# Side-chain changes in a minibinder against a Microvirga Panacea domain protein

The target was the antitoxin SocA-like Panacea domain-containing protein from Microvirga.

Target sequence: MAYPPIAVANTLIARHAASGGITHKRIQTLCYLLYGWSIPILGKPLLTEAPEVWSEGPIFGRLFARLSSYGDAPITEPVQVKGCPAVPDEDTITHELIEWVDERHAGLPEASLSLLAHGPNSPWRRVAEEHHFLLSDPIEIPQAVIAHHFTAQARQVSLIQ

Starting binder sequence: RRLERRRRARNILREAKSIFAESSDESDEEALELISSLLRFAFEDFIENGGTLREYIEIFEEV

Backbone model:
């Protein structure tokens, strides 16, 4: 099953509420990583919207609109959205995948996490370079570019690179 | 049975990784579609036969 980014964001917020919350920037990066890792793990994206090429990295535009008012402050309570509640408790697969991505990156400082999202050879950077970093219009990162990138990373034990 | 679903997952994941190793890049649409289909089947088969996502990811990372 696939979910709007805000539903996944609210699951992340709930996971971090007791430990001081989670910032908008970290939510965006983890949602991007969930979009990417879900393709080789589930065979399809977990999120119903594609990430876009923004100057700060890959960003889900509608999620940005909902979370931008928090600035850099940690978010400690889920954001109420009519018709789009959090991921249901009964979808244990989705909750486990969110947990796995969150825990896999828990020890990384924000700069290191950001580098995963828009560093050299990232899907973001490939598209941004094609547009000469002229990012005034929304540009979606093609799913195929993301799929190839994360499928390549999924072969870490077997790859010689 | 648990051992059998794990063995099936390893075999399918190994095949998907082999096809990926032979592909050139994201423009090889036939290879990417085959890989995606194998990955989706492997995951769905594993879950439908009583596996957990955590078990599946462990196999995924080992292969």
């Amino acid at each position: 099953m696939a979910y709007p980014p805000i539903a996944v964001a609210n699951t992340l917020i709930a996971r971090h509420a007791a430990s001081g919350g989670i910032t908008h920037k970290r939510i965006q990066t983890l949602c991007y990583l969930l979009y990417g890792w879900s393709i080789p793990i589930l065979g399809k994206p977990l999120l119903t919207e594609a990430p876009e090429v923004w100057s700060e990295g890959p960003i889900f535009g509608r999620l940005f609109a909902r979370l931008s008012s928090y600035g850099d402050a940690p978010i400690t309570e889920p954001v109420q959205v009519k018709g789009c509640p959090a991921v249901p408790d009964e979808d244990t697969i989705t909750h486990e995948l969110i947990e796995w991505v969150d825990e896999r990156h828990a020890g990384l400082p924000e700069a290191s996490l950001s580098l995963l999202a828009h560093g050299p050879n990232s899907p973001w950077r490939r598209v941004a370079e094609e547009h000469h970093f002229l990012l005034s219009d929304p540009i979606e990162i093609p799913q195929a570019v993301i799929a190839h990138h994360f499928t390549a990373q999924a072969r870490q034990v077997s790859l010689i690179q | 049975r648990r051992l059998e679903r794990r063995r099936r997952a390893r075999n399918i994941l190994r095949e998907a990784k082999s096809i990926f190793a032979e592909s050139s890049d994201e423009s090889d649409e036939e290879a990417l579609e085959l890989i995606s289909s194998l990955l989706r089947f492997a995951f769905e088969d594993f879950i439908e036969n009583g596996g957990t996502l955590r078990e599946y990811i462990e196999i995924f990372e080992e292969v």

All structures and effects on binding described here came from computation rather than measurement.

## 1. L39F

L39, in helix 2 of the binder, rested against target P40. The L39F variant was predicted to bind more strongly than the starting design. F39 kept the proline contact and also reached target T151, suggesting that the larger, flat ring bridged surfaces that leucine could not span. The change was carried forward.

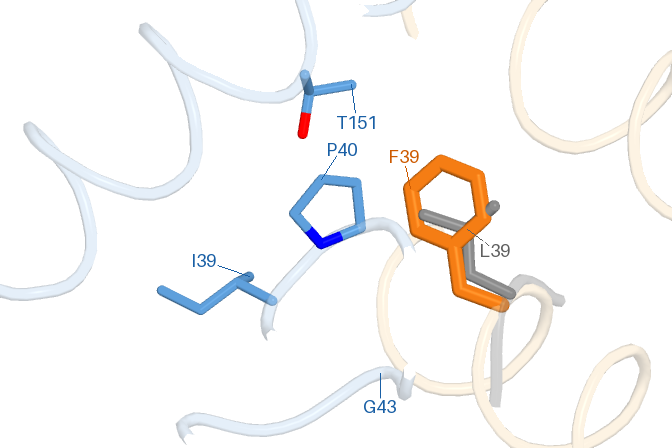
L39F beside target I39, P40, G43 and T151, with the old side chain in gray, the new one in orange and target residues in blue. Here and below, any dashes link polar atoms that lie close in one sampled model; a bond that most other predictions lack is treated as absent in the text.

## 2. L53A

In the best design so far, L53 of binder helix 3 lay against target E96 and L97. Once L53A was made, the predicted interaction was severely undermined. A53 touched target I93 and E96 but not L97, and contacts shifted elsewhere: binder R54, for example, lost its salt bridge to target E103, while binder K17 gained a hydrogen bond to the backbone of target A154. A methyl group was probably too small to fill the site, and leucine was retained.

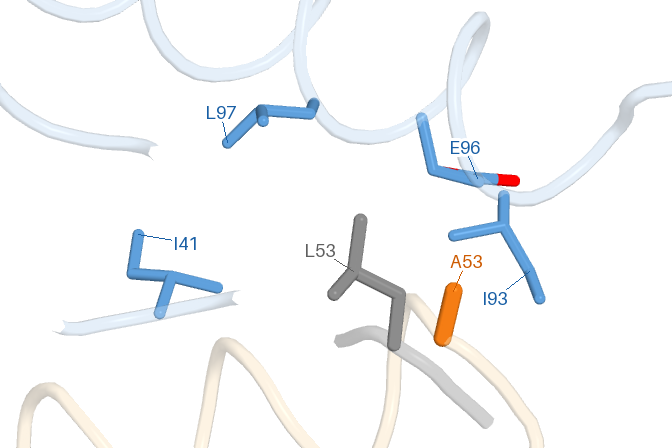
L53A with target I41, I93, E96 and L97.

## 3. L53H

The same leucine, next to target E96 and L97, was changed to histidine. L53H was predicted to be highly detrimental to binding. The binder could not be placed reliably on the target, so no new contacts could be assigned. A polar ring may have been a poor substitute for an aliphatic side chain here, and the change was dropped.

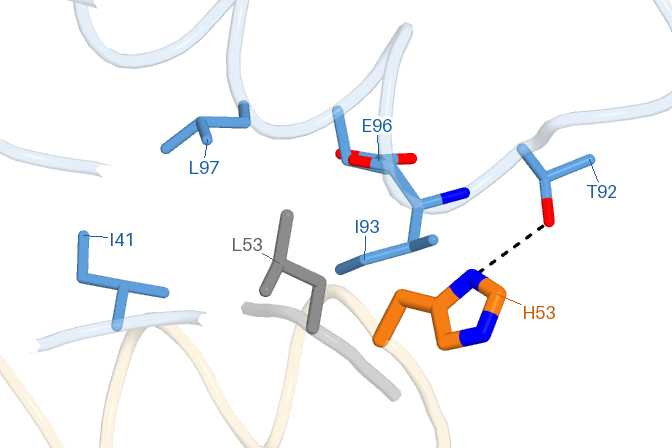
L53H with target I41, T92, I93, E96 and L97.

## 4. D25E+E61Q

Binder loop residue D25 only grazed target H148, whereas E61 in helix 3 formed a salt bridge with target R104 and touched V157. Following D25E+E61Q, the binder was expected to hold the target less well than the best design so far did. E25 remained at the edge of H148, Q61 merely brushed target W100 and R104, and binder E26 lost contact with target V145. Loss of the charge pair was a plausible cause, although the changes were not separated. Neither was kept.

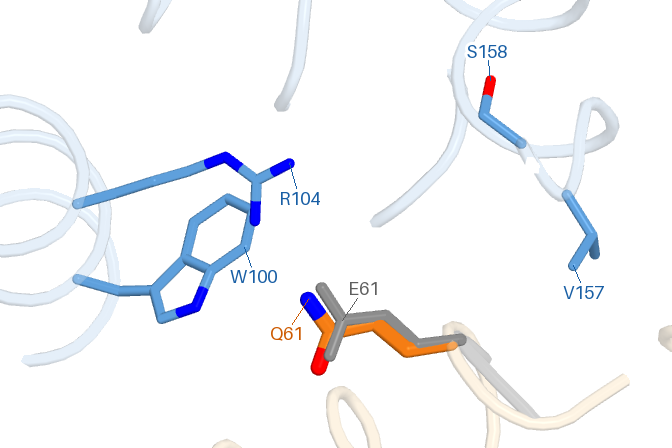
E61Q with target W100, R104, V157 and S158.

## 5. R40V

R40 in binder helix 2 lay against target G43 and hydrogen-bonded to its backbone. When R40V was applied, computed binding went down. V40 still touched G43, but its side chain had no hydrogen-bond donor, which probably accounted for the decline. Arginine stayed in place.

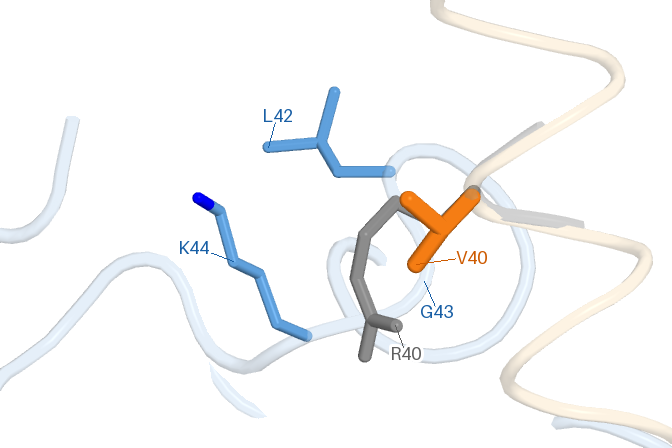
R40V with target L42, G43 and K44.

## 6. F39I+E62D

Binder F39 spanned target P40 and T151, while E62 in helix 3 made only marginal contact with target S158. The F39I+E62D variant was predicted to bind less strongly than the best design so far. The new isoleucine touched target P40, L42 and G43 but not T151, and D62 had no persistent partner. Binder S36 also lost its hydrogen bond to the G43 backbone. Losing the ring's reach may have mattered most, although an effect of E62D could not be excluded. The pair was discarded.

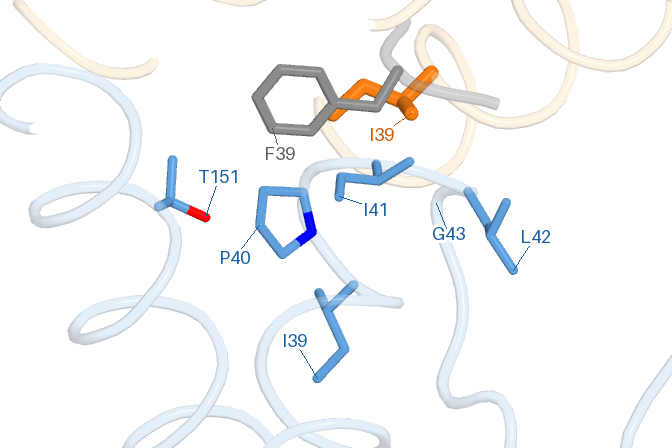
Binder F39I with target I39, P40, L42, G43 and T151.

## 7. D25K+F39Y

This variant reversed the charge of binder D25, at the fringe of target H148, and added a hydroxyl to binder F39, which contacted target P40 and T151. Once D25K+F39Y was made, the modelled interaction was weakened. Both new residues kept their predecessors' contacts, although binder E26 no longer touched target V145. The contacts did not clearly explain the decline or show which change caused it, and neither was adopted.

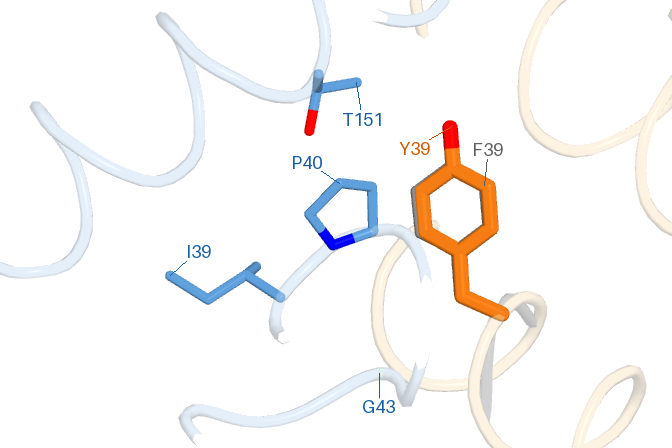
F39Y with target I39, P40, G43 and T151.

## 8. L53Y

Tyrosine replaced binder L53, the helix 3 residue seated on target E96 and L97. L53Y was predicted to be very harmful to binding, and no dependable bound arrangement emerged. Together with the alanine and histidine variants, this suggested a site that needed filling but tolerated rigid, partly polar rings poorly. Leucine was again retained.

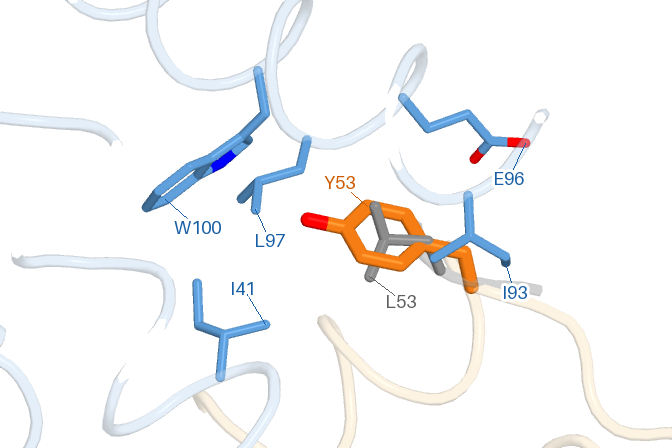
L53Y with target I41, I93, E96, L97 and W100.

## 9. F20Y

F20 in binder helix 1 sat against target H148, T151 and A152. Following F20Y, predicted binding was poorer than for the best design so far. Y20 hydrogen-bonded to the backbone of target A144 and H148 and touched A147, H148 and T151. Elsewhere, binder S36 lost its bond to target G43, and binder I47 lost contact with target I93. Accommodating the hydroxyl may have shifted the binder at a cost that the new bonds did not repay. F20 was kept.

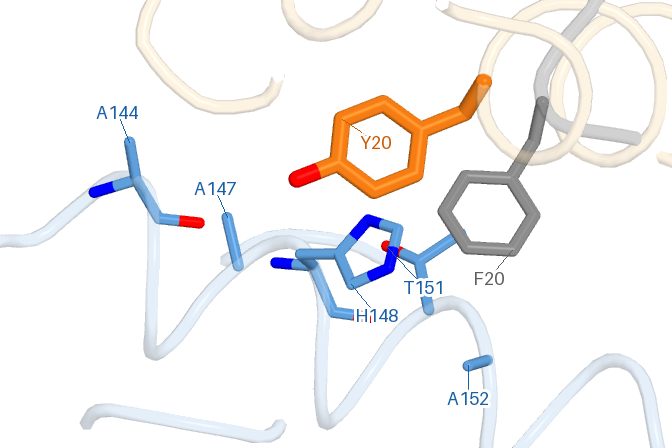
F20Y with target A144, A147, H148, T151 and A152.

## 10. F43Y

F43 in binder helix 2 contacted the nonpolar target residues L42 and I93. When F43Y was applied, computed binding fell sharply. Y43 touched the same pair, but binder S36 and I47 again lost their respective interactions with target G43 and I93. The hydroxyl was probably costly to bury in this hydrophobic patch and may have disturbed the seating of helix 2. The change was not carried forward.

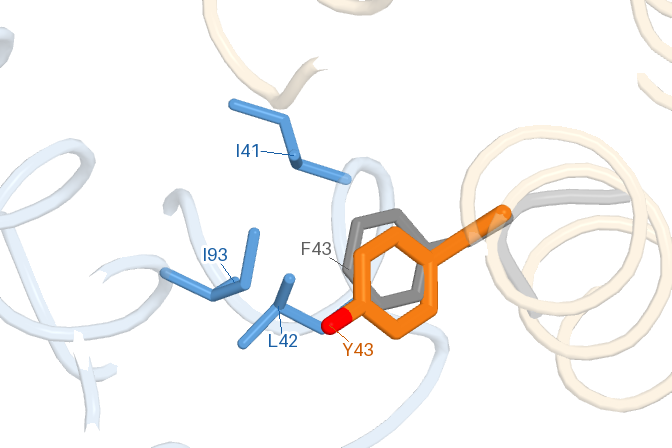
F43Y with target I41, L42 and I93.

## 11. K17F

K17 in binder helix 1 only skimmed target A154, R155 and S158. The K17F variant was predicted to bind much more strongly than the best design so far. F17 settled against target T151, A154 and R155. The ring likely covered the nonpolar parts of these side chains, and removing a positive charge near R155 may also have helped. K17F was carried forward with L39F.

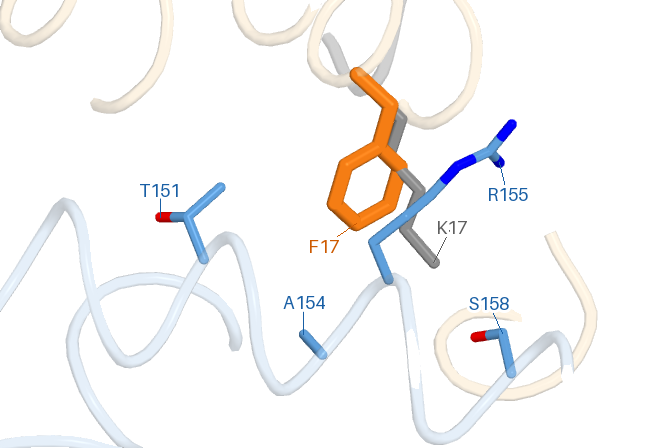
K17F with target T151, A154, R155 and S158.

## 12. F17V

The newly introduced binder F17, lying across target T151, A154 and R155, was changed to valine. Once F17V was made, the predicted interaction was greatly weakened. V17 retained only the R155 contact. Hydrophobic character alone therefore seemed insufficient: the short, branched side chain lacked the ring's reach, and valine is also less suited to helices. F17 was retained.

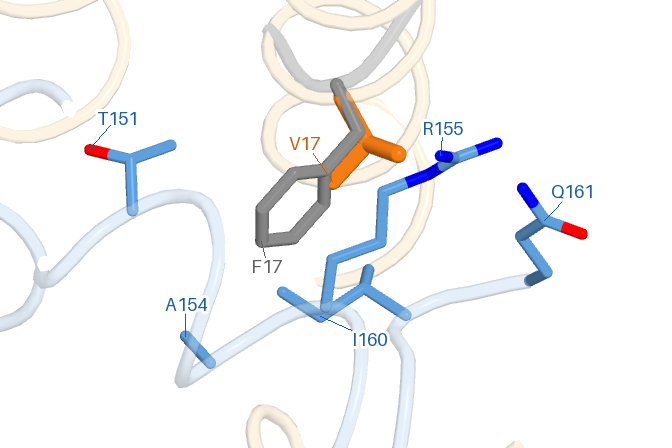
F17V with target T151, A154, R155, I160 and Q161.

## 13. S24R+L32R

Binder loop residue S24 had no lasting contact with the target, while L32 in helix 2 touched target A144. S24R+L32R was predicted to be strongly detrimental to binding. The variant had no well-defined position on the target, so contacts offered no explanation. Two bulky, positive side chains might have disturbed the loop or the approach to the target, but this variant could not distinguish their effects. The pair was dropped.

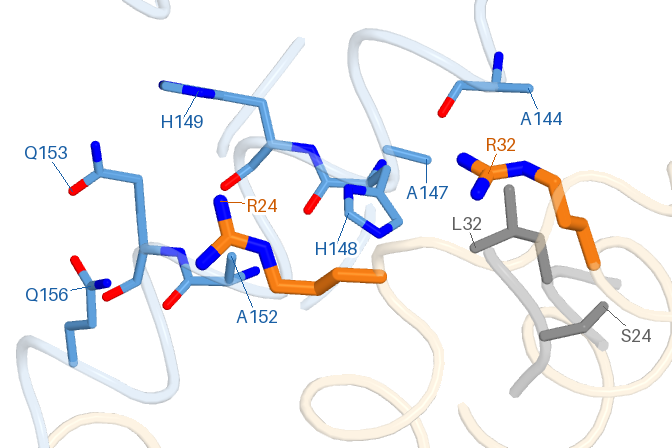
S24R+L32R laid onto the earlier design's pose, near target A144, A147, H148, H149 and A152.

## 14. F60L+E61L

Near the end of binder helix 3, F60 contacted target P40 and A154. In the best design so far, its neighbor E61 made only glancing contacts with target W100, R104 and V157 to L159. Following F60L+E61L, the target was expected to be bound better. L60 lay against target P40 and I41, while L61 nestled among W37, W100, A154 and V157 and formed a main-chain hydrogen bond with the S158 backbone. Filling this hydrophobic patch was a plausible source of the gain, although neither change was tested alone. Both were carried forward.

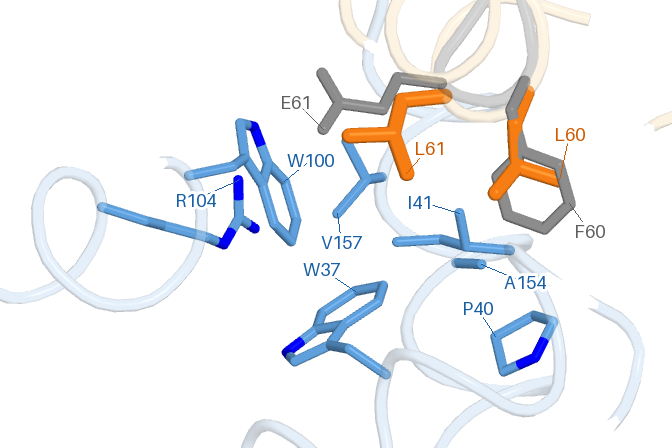
F60L+E61L with target W37, P40, I41, W100, A154 and V157.

## 15. E26W+L61V

Binder loop residue E26 formed a salt bridge with target R126 and touched A144, V145 and H148, while binder L61 contacted target W37, W100, A154 and V157. When E26W+L61V was applied, modelled binding dropped steeply. W26 touched only H148, and V61 kept just the V157 contact and the backbone bond to target S158. The lost salt bridge, the retreat from the target tryptophans, or both could have been responsible. Neither change was kept.

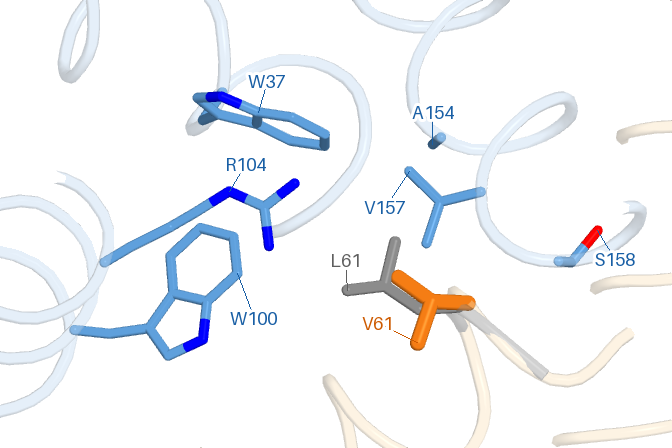
L61V with target W37, W100, A154, V157 and S158.

## 16. A21D

A21 in binder helix 1 lay just within reach of target R155. The A21D variant was expected to bind about as strongly as the best design so far. D21 formed a salt bridge with R155, but binder F20 lost its contact with that arginine. The two effects may have cancelled, and charge pairs exposed to water often contribute little. Alanine was retained.

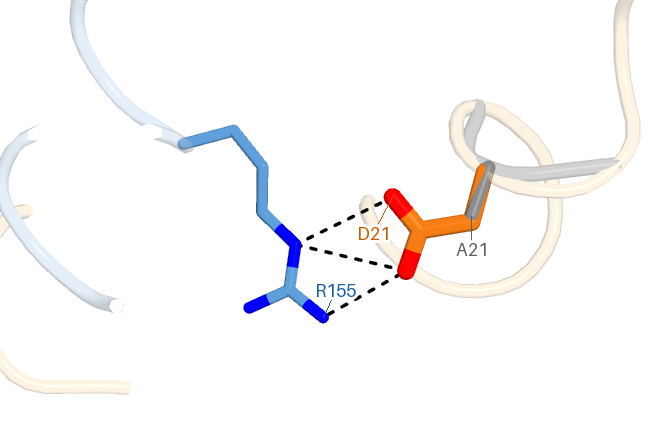
A21D with target R155.

## 17. L32R

Binder L32, which rested on target A144, was changed to arginine on its own. Once L32R was made, the predicted interaction was essentially preserved. R32 still touched A144, presumably through the aliphatic part of its side chain. This suggested that the large loss in variant 13 arose from S24R or from the two arginines together, although the binder had since acquired F60L+E61L. L32R was not adopted.

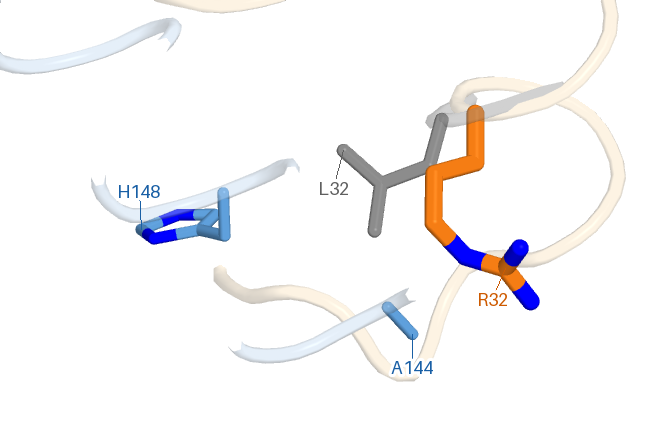
L32R with target A144 and H148.

## Final design and target preferences

The best design overall was variant 14, which carried K17F+L39F+F60L+E61L and was predicted to bind far better than the starting design, with a confidently modelled interface.

Final binder sequence: RRLERRRRARNILREAFSIFAESSDESDEEALELISSLFRFAFEDFIENGGTLREYIEILLEV

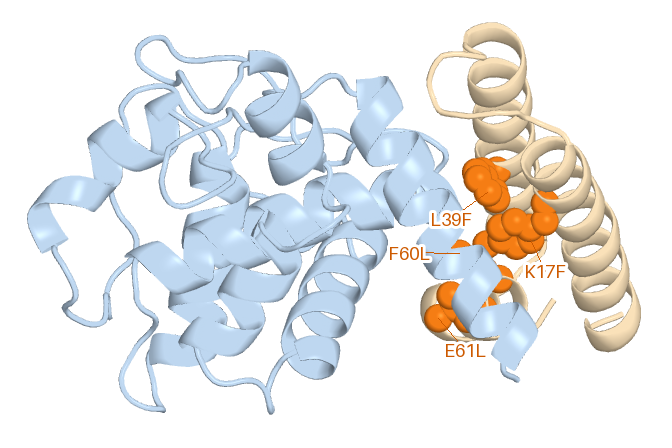
The final complex, with the target in pale blue, the binder in pale orange and side chains that differ from the start as orange spheres.

The predictions favored a broad hydrophobic face built from all three binder helices. Phenylalanine suited binder positions 17 and 20, along the target helix spanning H148 to R155, as well as position 39, between target P40 and T151, and position 43, against target L42 and I93. Leucine suited binder position 53, beside target I93, E96 and L97. Leucines at 60 and 61 were favored as a pair, covering target P40, I41 and the patch around W37 and W100. Binder I47, Y56 and I57 added to this face but were never varied.

Among polar binder residues, the predictions favored R40 for its hydrogen bond to the backbone of target G43, which binder S36 also engaged. The final model retained salt bridges from binder E26 to target R126 and from binder R54 to target E99 and E103, although their individual value was not established. Binder positions 21 and 32 tolerated aspartate and arginine, respectively, without predicted gain.

The predictions disfavored small side chains at binder positions 17 and 53, histidine or tyrosine at 53, valine at 40, and tyrosine at 20 or 43. Isoleucine or tyrosine at 39, glutamine or valine at 61, tryptophan at 26 and arginine at 24 were also suspect, but appeared only in paired changes. Overall, the models favored nonpolar side chains large enough to bridge neighboring target residues, whereas a new hydrogen bond or salt bridge brought no benefit when existing contacts were lost in exchange.